Student: A tyrosine on one of the target's helices offers hydrogen bonds amid a patch of leucines. How does a nanobody use a site like that? The target is an excisionase-family DNA binding domain-containing protein from Ruminococcus.

Target sequence: MTEYEAYDKLFSKYPDVVTVKDVSEMLGLGIRNTYKLFSDGKLHSLNCCKKILVTKIEVINYVLQCAQQRGE

Starting nanobody: EVQLVESGGGLVKPGGSLRLSCAASGFPLSRVIMAWFRQAPGKEREFVSAISPKGDTVYADSVKGRFTISRDNAKNSLYLQMNSLRAEDTAVYYCAALVTVEYGGLLSMELVWGQGTLVTVSS

In silico complex, binder last:
């Protein structure tokens, strides 16, 4: 099992496209900090709607990127 | 200061059990993704198990049905109950937490790691 597959299974209850509220729950962040991940360029909203939406794949890839930065 | 301290490793015979503990300080572990990883000598680090902020869990196929991840919010601690241990479970086990960090006013997230605890499964 890859780490990607592990996180995909961990978040299996979430749809392929997630809201800011979903990301807040997935990552354990407050809603303001979740919005800040988007404004700070760490996550990217889809340009299809009024509200912020992001793919679950992007959220998981972000977590994997963070996991590669050890004790620095 | 964010810290994770693992304990409970040791020598055990095949078929035996161990319970690993991870004490967290500097953050409430119930609010973040927590995970166990392991690294056997000469091998790459391997995912073992994780628990989400909502309490959902996942296990690597190699440990599913034998290992149980849990947490105690009152003690701010993460646990790994390891049953039916096998020689291939021999490794240093690491606790990890995904926490927020700020660099230059920009928000990011980072995995924080404990020092590891050695589990040896041998006859």
């Amino acid at each position: 099992m890859t780490e990607y597959e592990a996180y995909d299974k961990l978040f299996s209850k979430y749809p392929d496209v997630v809201t800011v509220k979903d990301v807040s729950e997935m990552l354990g962040l407050g809603i303001r900090n979740t919005y800040k991940l988007f404004s700070d360029g760490k996550l990217h909203s889809l340009n299809c709607c009024k509200k912020i939406l992001v793919t679950k794949i992007e959220v998981i890839n972000y977590v994997l990127q963070c996991a590669q930065q050890r004790g620095e | 200061e964010v810290q994770l301290v693992e304990s409970g490793g040791g020598l055990v015979k095949p078929g035996g059990s161990l319970r690993l503990s991870c004490a967290a300080s500097g953050f409430p572990l119930s609010r973040v993704i927590m995970a166990w990883f392991r690294q056997a000598p000469g091998k790459e680090r391997e995912f073992v198990s994780a628990i989400s902020p909502k309490g959902d869990t996942v296990y690597a196929d190699s440990v599913k049905g034998r290992f149980t991840i849990s947490r105690d919010n009152a003690k701010n601690s993460l646990y790994l109950q390891m049953n039916s241990l096998r020689a291939e479970d021999t490794a240093v086990y690491y606790c990890a937490a995904l926490v927020t960090v700020e660099y230059g006013g920009l928000l990011s997230m980072e995995l924080v790691w404990g020092q590891g605890t050695l589990v040896t499964v041998s006859s």

Tutor: That tyrosine, Y62, hydrogen-bonds to S108 and M109 in the binder's CDR3 loop, while CDR2 lies against target L10 and K13. Numbering is sequential along each chain, not an antibody scheme. All structures and outcomes here are computed rather than measured. Each variant is built on, and compared with, the best design so far, the incumbent.

Student: What happens with S52→R + E110→D?

Tutor: Predicted binding is far weaker. Binder S52 sits against target L10, whereas arginine reaches K13 and Y14. Binder D110 gains a salt bridge to target R70, but the nanobody docks differently. Arginine may be too bulky here, though neither substitution is tested alone.

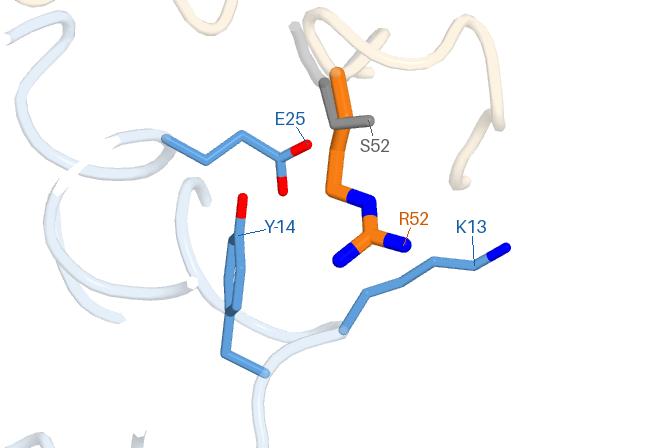
S52→R near target K13, Y14 and E25, with the old binder overlaid on the new pose, the old side chain gray, the new orange and target residues blue. In every panel, a dashed line is a polar contact in that particular model; the text counts only contacts that most of the models share.

Student: And L107→K?

Tutor: The modelled interface deteriorates sharply. The leucine nestles against target N33, K36 and L37, its backbone hydrogen-bonding to D40 and K42. Lysine finds no lasting contact and the pose changes, plausibly because a positive charge suits neither the nonpolar packing nor the neighboring lysines.

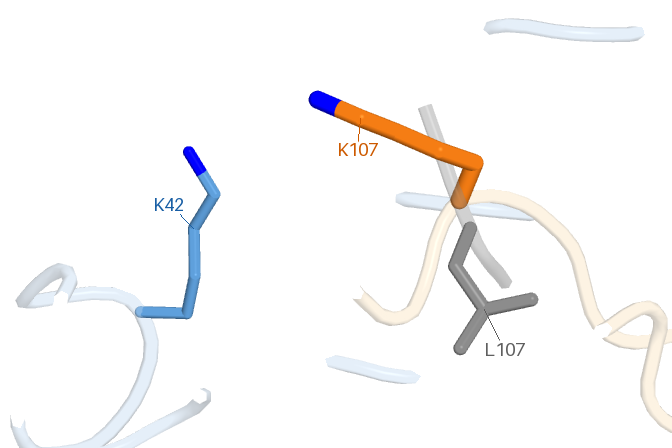
L107→K beside target K42, with the old binder overlaid on the new pose.

Student: What about T100→P?

Tutor: It is predicted to be harmless, and the incumbent stays. Either residue touches target L29, although binder S108 loses its hydrogen bond to Y62.

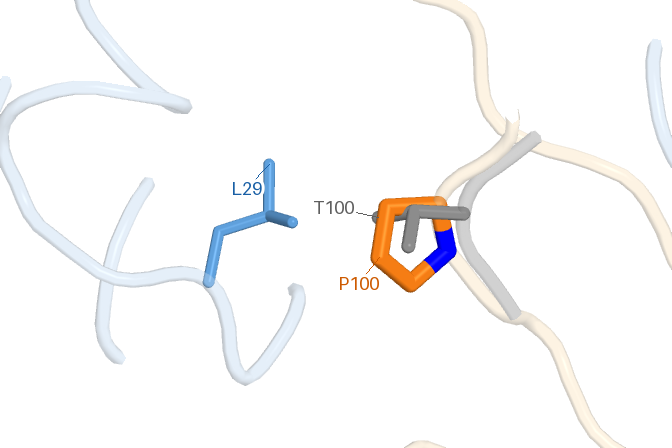
T100→P beside target L29.

Student: How does L111→V fare?

Tutor: Predicted affinity is essentially unchanged. Valine keeps the contact with target A67 and adds C66, without earning a place.

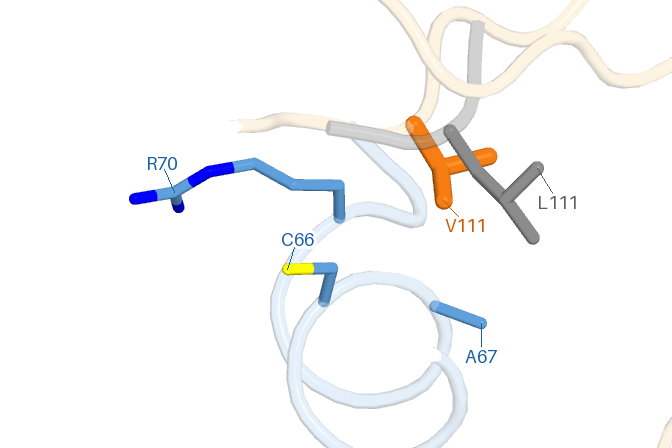
L111→V with target C66, A67 and R70.

Student: And R31→K, in CDR1?

Tutor: It is predicted to be tolerated, but is not kept. Both positive side chains only graze target L27 and G28.

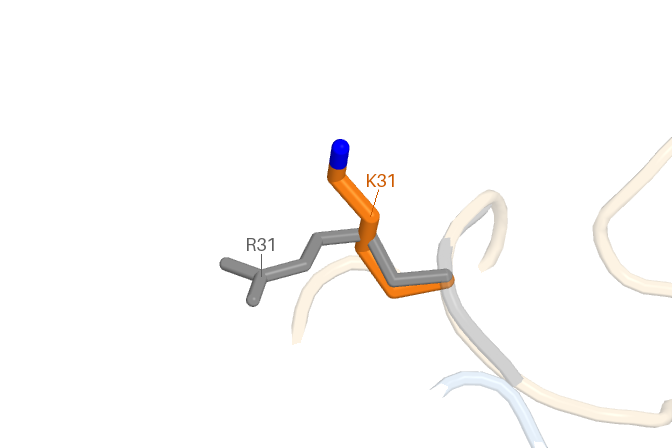
R31→K on the binder.

Student: What does D56→W + L107→S do?

Tutor: The pair is predicted to be very damaging. Tryptophan trades a salt bridge with target K13 for packing against K13 and Y14. In an altered pose, serine has none of the leucine's contacts, and its backbone bonds to target Y62 instead. Either loss could be responsible.

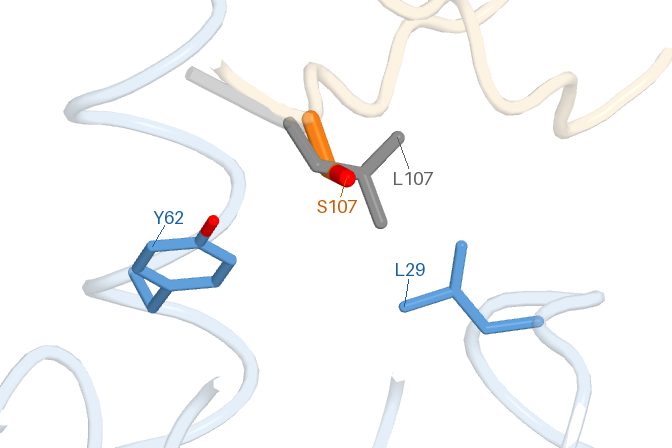
L107→S with target L29 and Y62, the old binder overlaid on the new pose.

Student: And R31→K + D56→N?

Tutor: Predicted affinity decreases. Binder position 31 remains peripheral, while asparagine replaces the salt bridge to target K13 with a hydrogen bond and packing. Since R31→K alone is neutral, the missing negative charge is the likely cause.

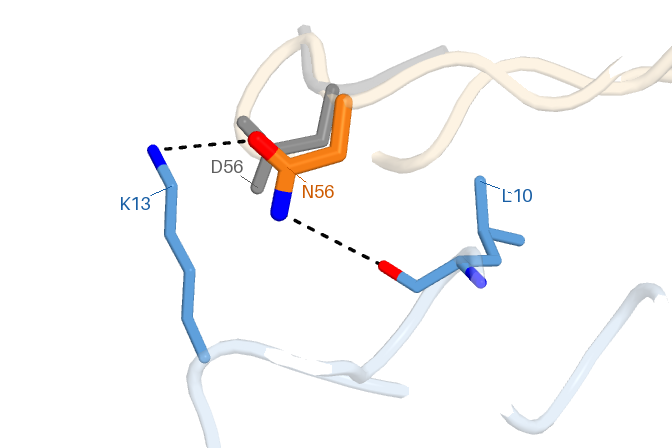
D56→N with target L10 and K13.

Student: How about K54→V + L107→F?

Tutor: Predicted binding is about the same, so the starting design remains the incumbent. Valine gives up a salt bridge to target E25. Phenylalanine keeps the leucine's packing and adds target L29, though backbone bonds to K42 and, from binder G105, to K36 disappear. Gains and losses may cancel.

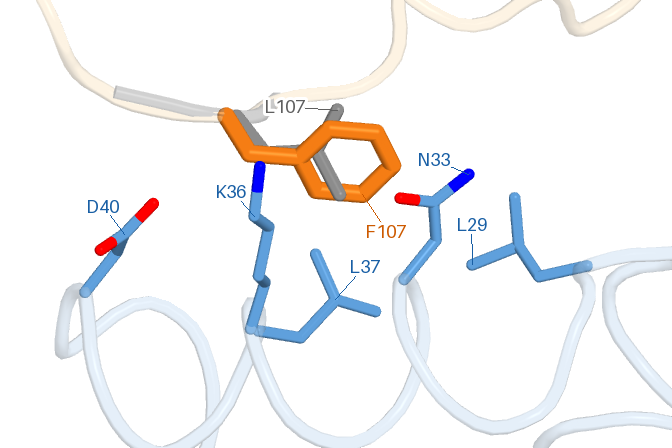
L107→F among target L29, N33, K36, L37 and D40.

Student: What comes of V58→M?

Tutor: It is predicted to be very harmful. Valine fits against A6, K9 and L10 on a target helix; methionine meets only K13, with the binder repositioned. That close fit seems to need a compact side chain.

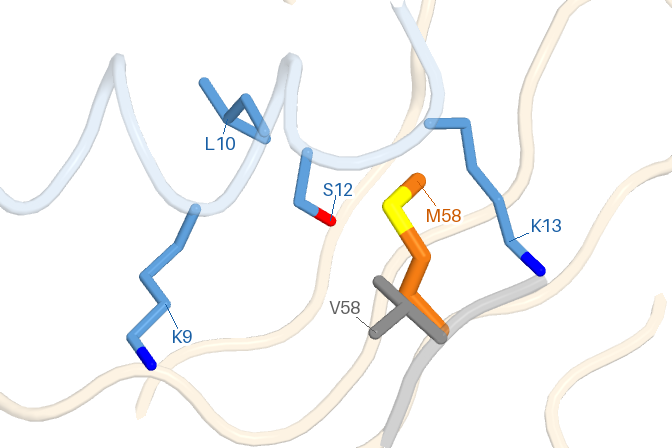
V58→M near target K9, L10, S12 and K13, with the old binder overlaid on the new pose.

Student: And K54→T + E110→K?

Tutor: The modelled interface improves, making this the incumbent. Threonine loses the salt bridge to target E25 but still touches it, and hydrogen-bonds to K13. Binder position 110 only brushes target C66 and Q69 before and after. A neutral polar group may suit a spot between opposite charges, but the credit cannot be divided.

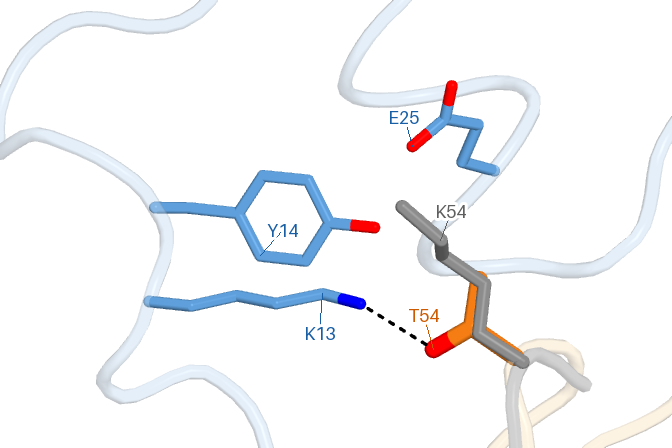
K54→T with target K13, Y14 and E25.

Student: What does L111→M do on that background?

Tutor: Predicted affinity increases, and the methionine is carried forward. It rests on target A67 as leucine does, while binder L98 and T100 pick up contacts with target C66 and L29, respectively. Its flexible chain may help CDR3 settle.

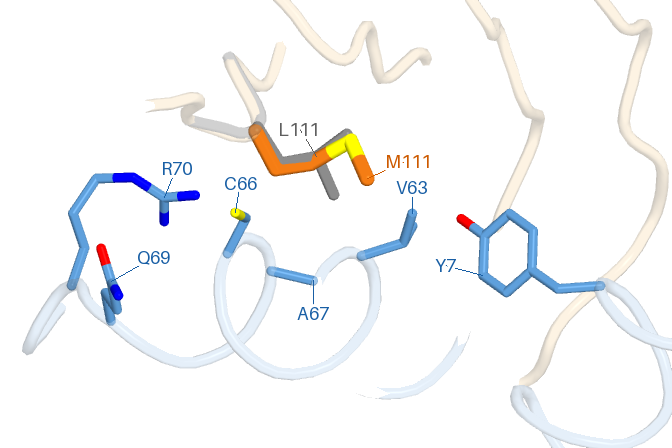
L111→M with target Y7, V63, C66, A67 and R70.

Student: And T100→P in this setting?

Tutor: The modelled interface holds level, so threonine stays. Contact with target L29 persists. Binder S108 exchanges its Y62 hydrogen bond for contact with target K42, and binder M109 loses target L27.

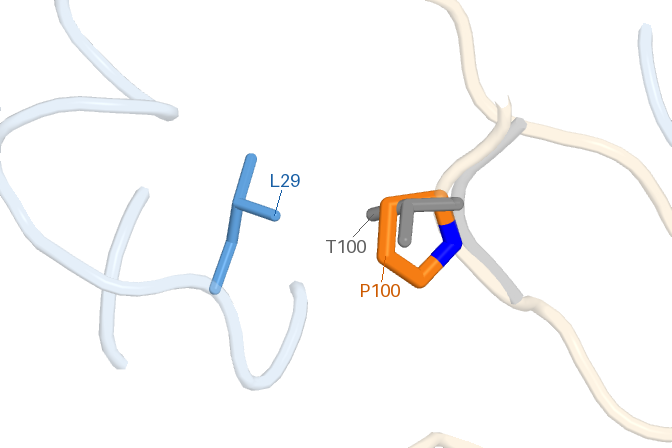
T100→P next to target L29.

Student: What about S52→Y + T57→S?

Tutor: Predicted binding is weaker. Tyrosine bonds to the target backbone at L10 and K13 and leans on K13 and Y14, but the pose shifts. Binder position 57 loses only a marginal touch on L10. As with arginine, bulk at 52 is the suspect, though unproven.

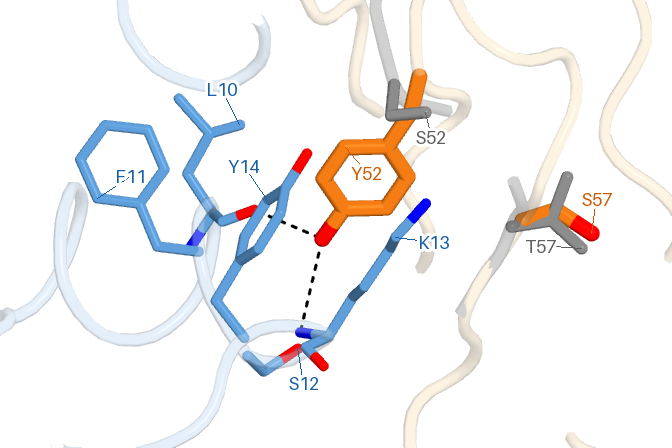
S52→Y + T57→S along target L10 to Y14, with the old binder overlaid on the new pose.

Student: And G105→S + M109→I?

Tutor: The modelled interface deteriorates. Serine preserves the backbone bond to target K36. Isoleucine gains target C66 but loses L27 and the backbone bond to Y62. Despite new contacts elsewhere, binder L106 and L107 also let go of target D40. Either branching at 109 or losing glycine's flexibility could distort the loop.

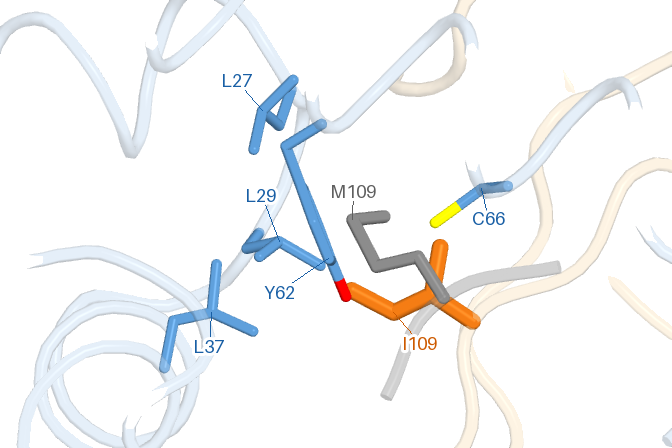
M109→I among target L27, L29, L37, Y62 and C66.

Student: How does L107→F + M111→A fare?

Tutor: The combination is predicted to be damaging. Phenylalanine adds target L29 but loses the backbone bonds to D40 and K42. Alanine keeps target A67 and makes a backbone bond with C66, yet binder L98, T100 and S108 all lose contacts. Phenylalanine is tolerated alongside K54→V, which points toward alanine without isolating it.

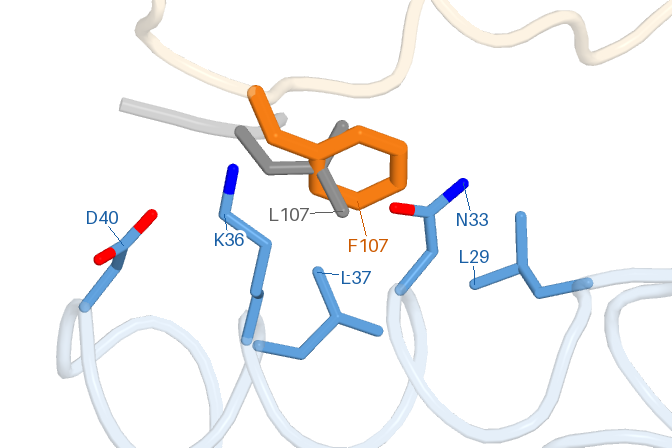
L107→F with target L29, N33, K36, L37 and D40.

Student: What happens with I33→L?

Tutor: It is predicted to be advantageous and joins the incumbent. Isoleucine touches target F11, while leucine reaches both F11 and Y7. Moving the branch outward probably fits these rings better. Binder P53 and W113 gain contacts too, although L98 leaves target V63.

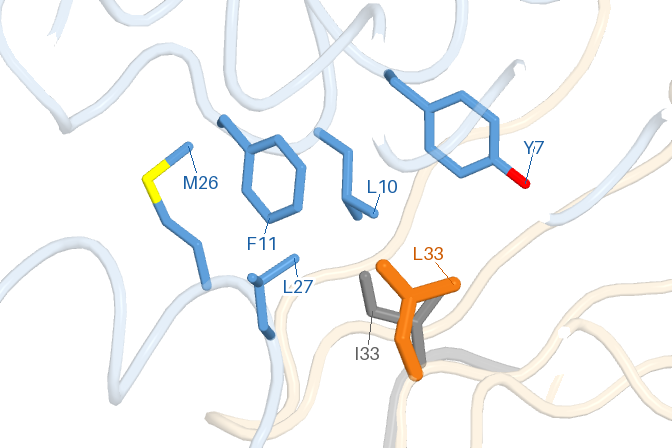
I33→L with target Y7, L10, F11, M26 and L27.

Student: And L33→Y?

Tutor: Predicted affinity decreases steeply, so leucine stays. Tyrosine hydrogen-bonds to target Y7 and reaches L10 and V63, but abandons F11, and binder M111 loses a backbone bond with target C66. The ring may be too large or too polar for this hydrophobic spot.

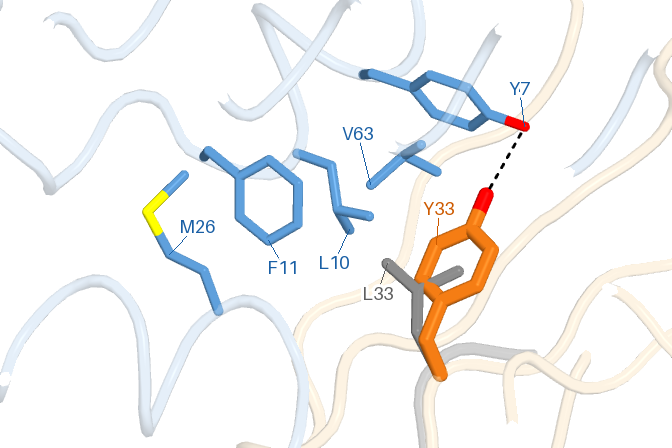
L33→Y with target Y7, L10, F11, M26 and V63.

Student: Which design ranks highest overall?

Tutor: The one carrying I33→L + K54→T + E110→K + L111→M. Its interface is confidently modelled, and its predicted binding is far stronger than the starting design's.

Its sequence: EVQLVESGGGLVKPGGSLRLSCAASGFPLSRVLMAWFRQAPGKEREFVSAISPTGDTVYADSVKGRFTISRDNAKNSLYLQMNSLRAEDTAVYYCAALVTVEYGGLLSMKMVWGQGTLVTVSS

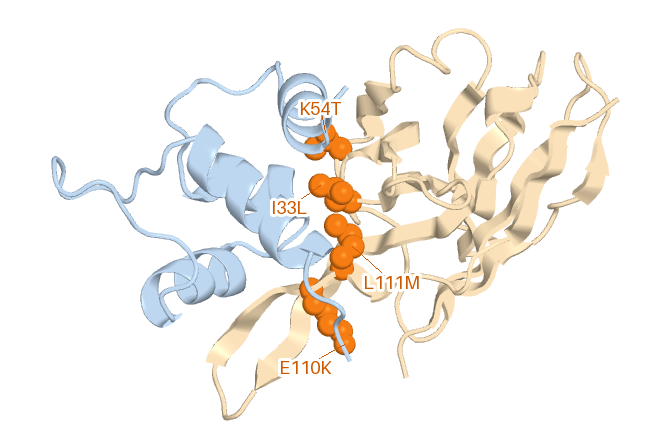
The final complex, with the target pale blue, the binder pale orange and the substituted side chains as orange spheres.

Student: So what does this target want from a binder?

Tutor: The predictions favor closely fitted hydrophobic side chains edged by polar contacts. In CDR3, that means L107 against target N33, K36 and L37, M109 against target Y62 and the nearby leucines, and M111 on target A67, each with backbone hydrogen bonds. Elsewhere, they favor binder L33 against target Y7 and F11, compact V58 on the helix around L10, and a negative charge at 56 facing K13. A small residue at binder position 52 and the T54 and K110 pair are also preferred, on evidence from double substitutions only.

Binder positions 31 and 100 tolerate the changes tried. The predictions disfavor lysine at 107, methionine at 58, tyrosine at 33 and neutralizing 56, and probably bulk at 52 or very small residues at 107 and 111. Extra contacts alone are a poor guide: several variants gain a hydrogen bond or salt bridge, yet every one that changes the pose has weaker predicted binding.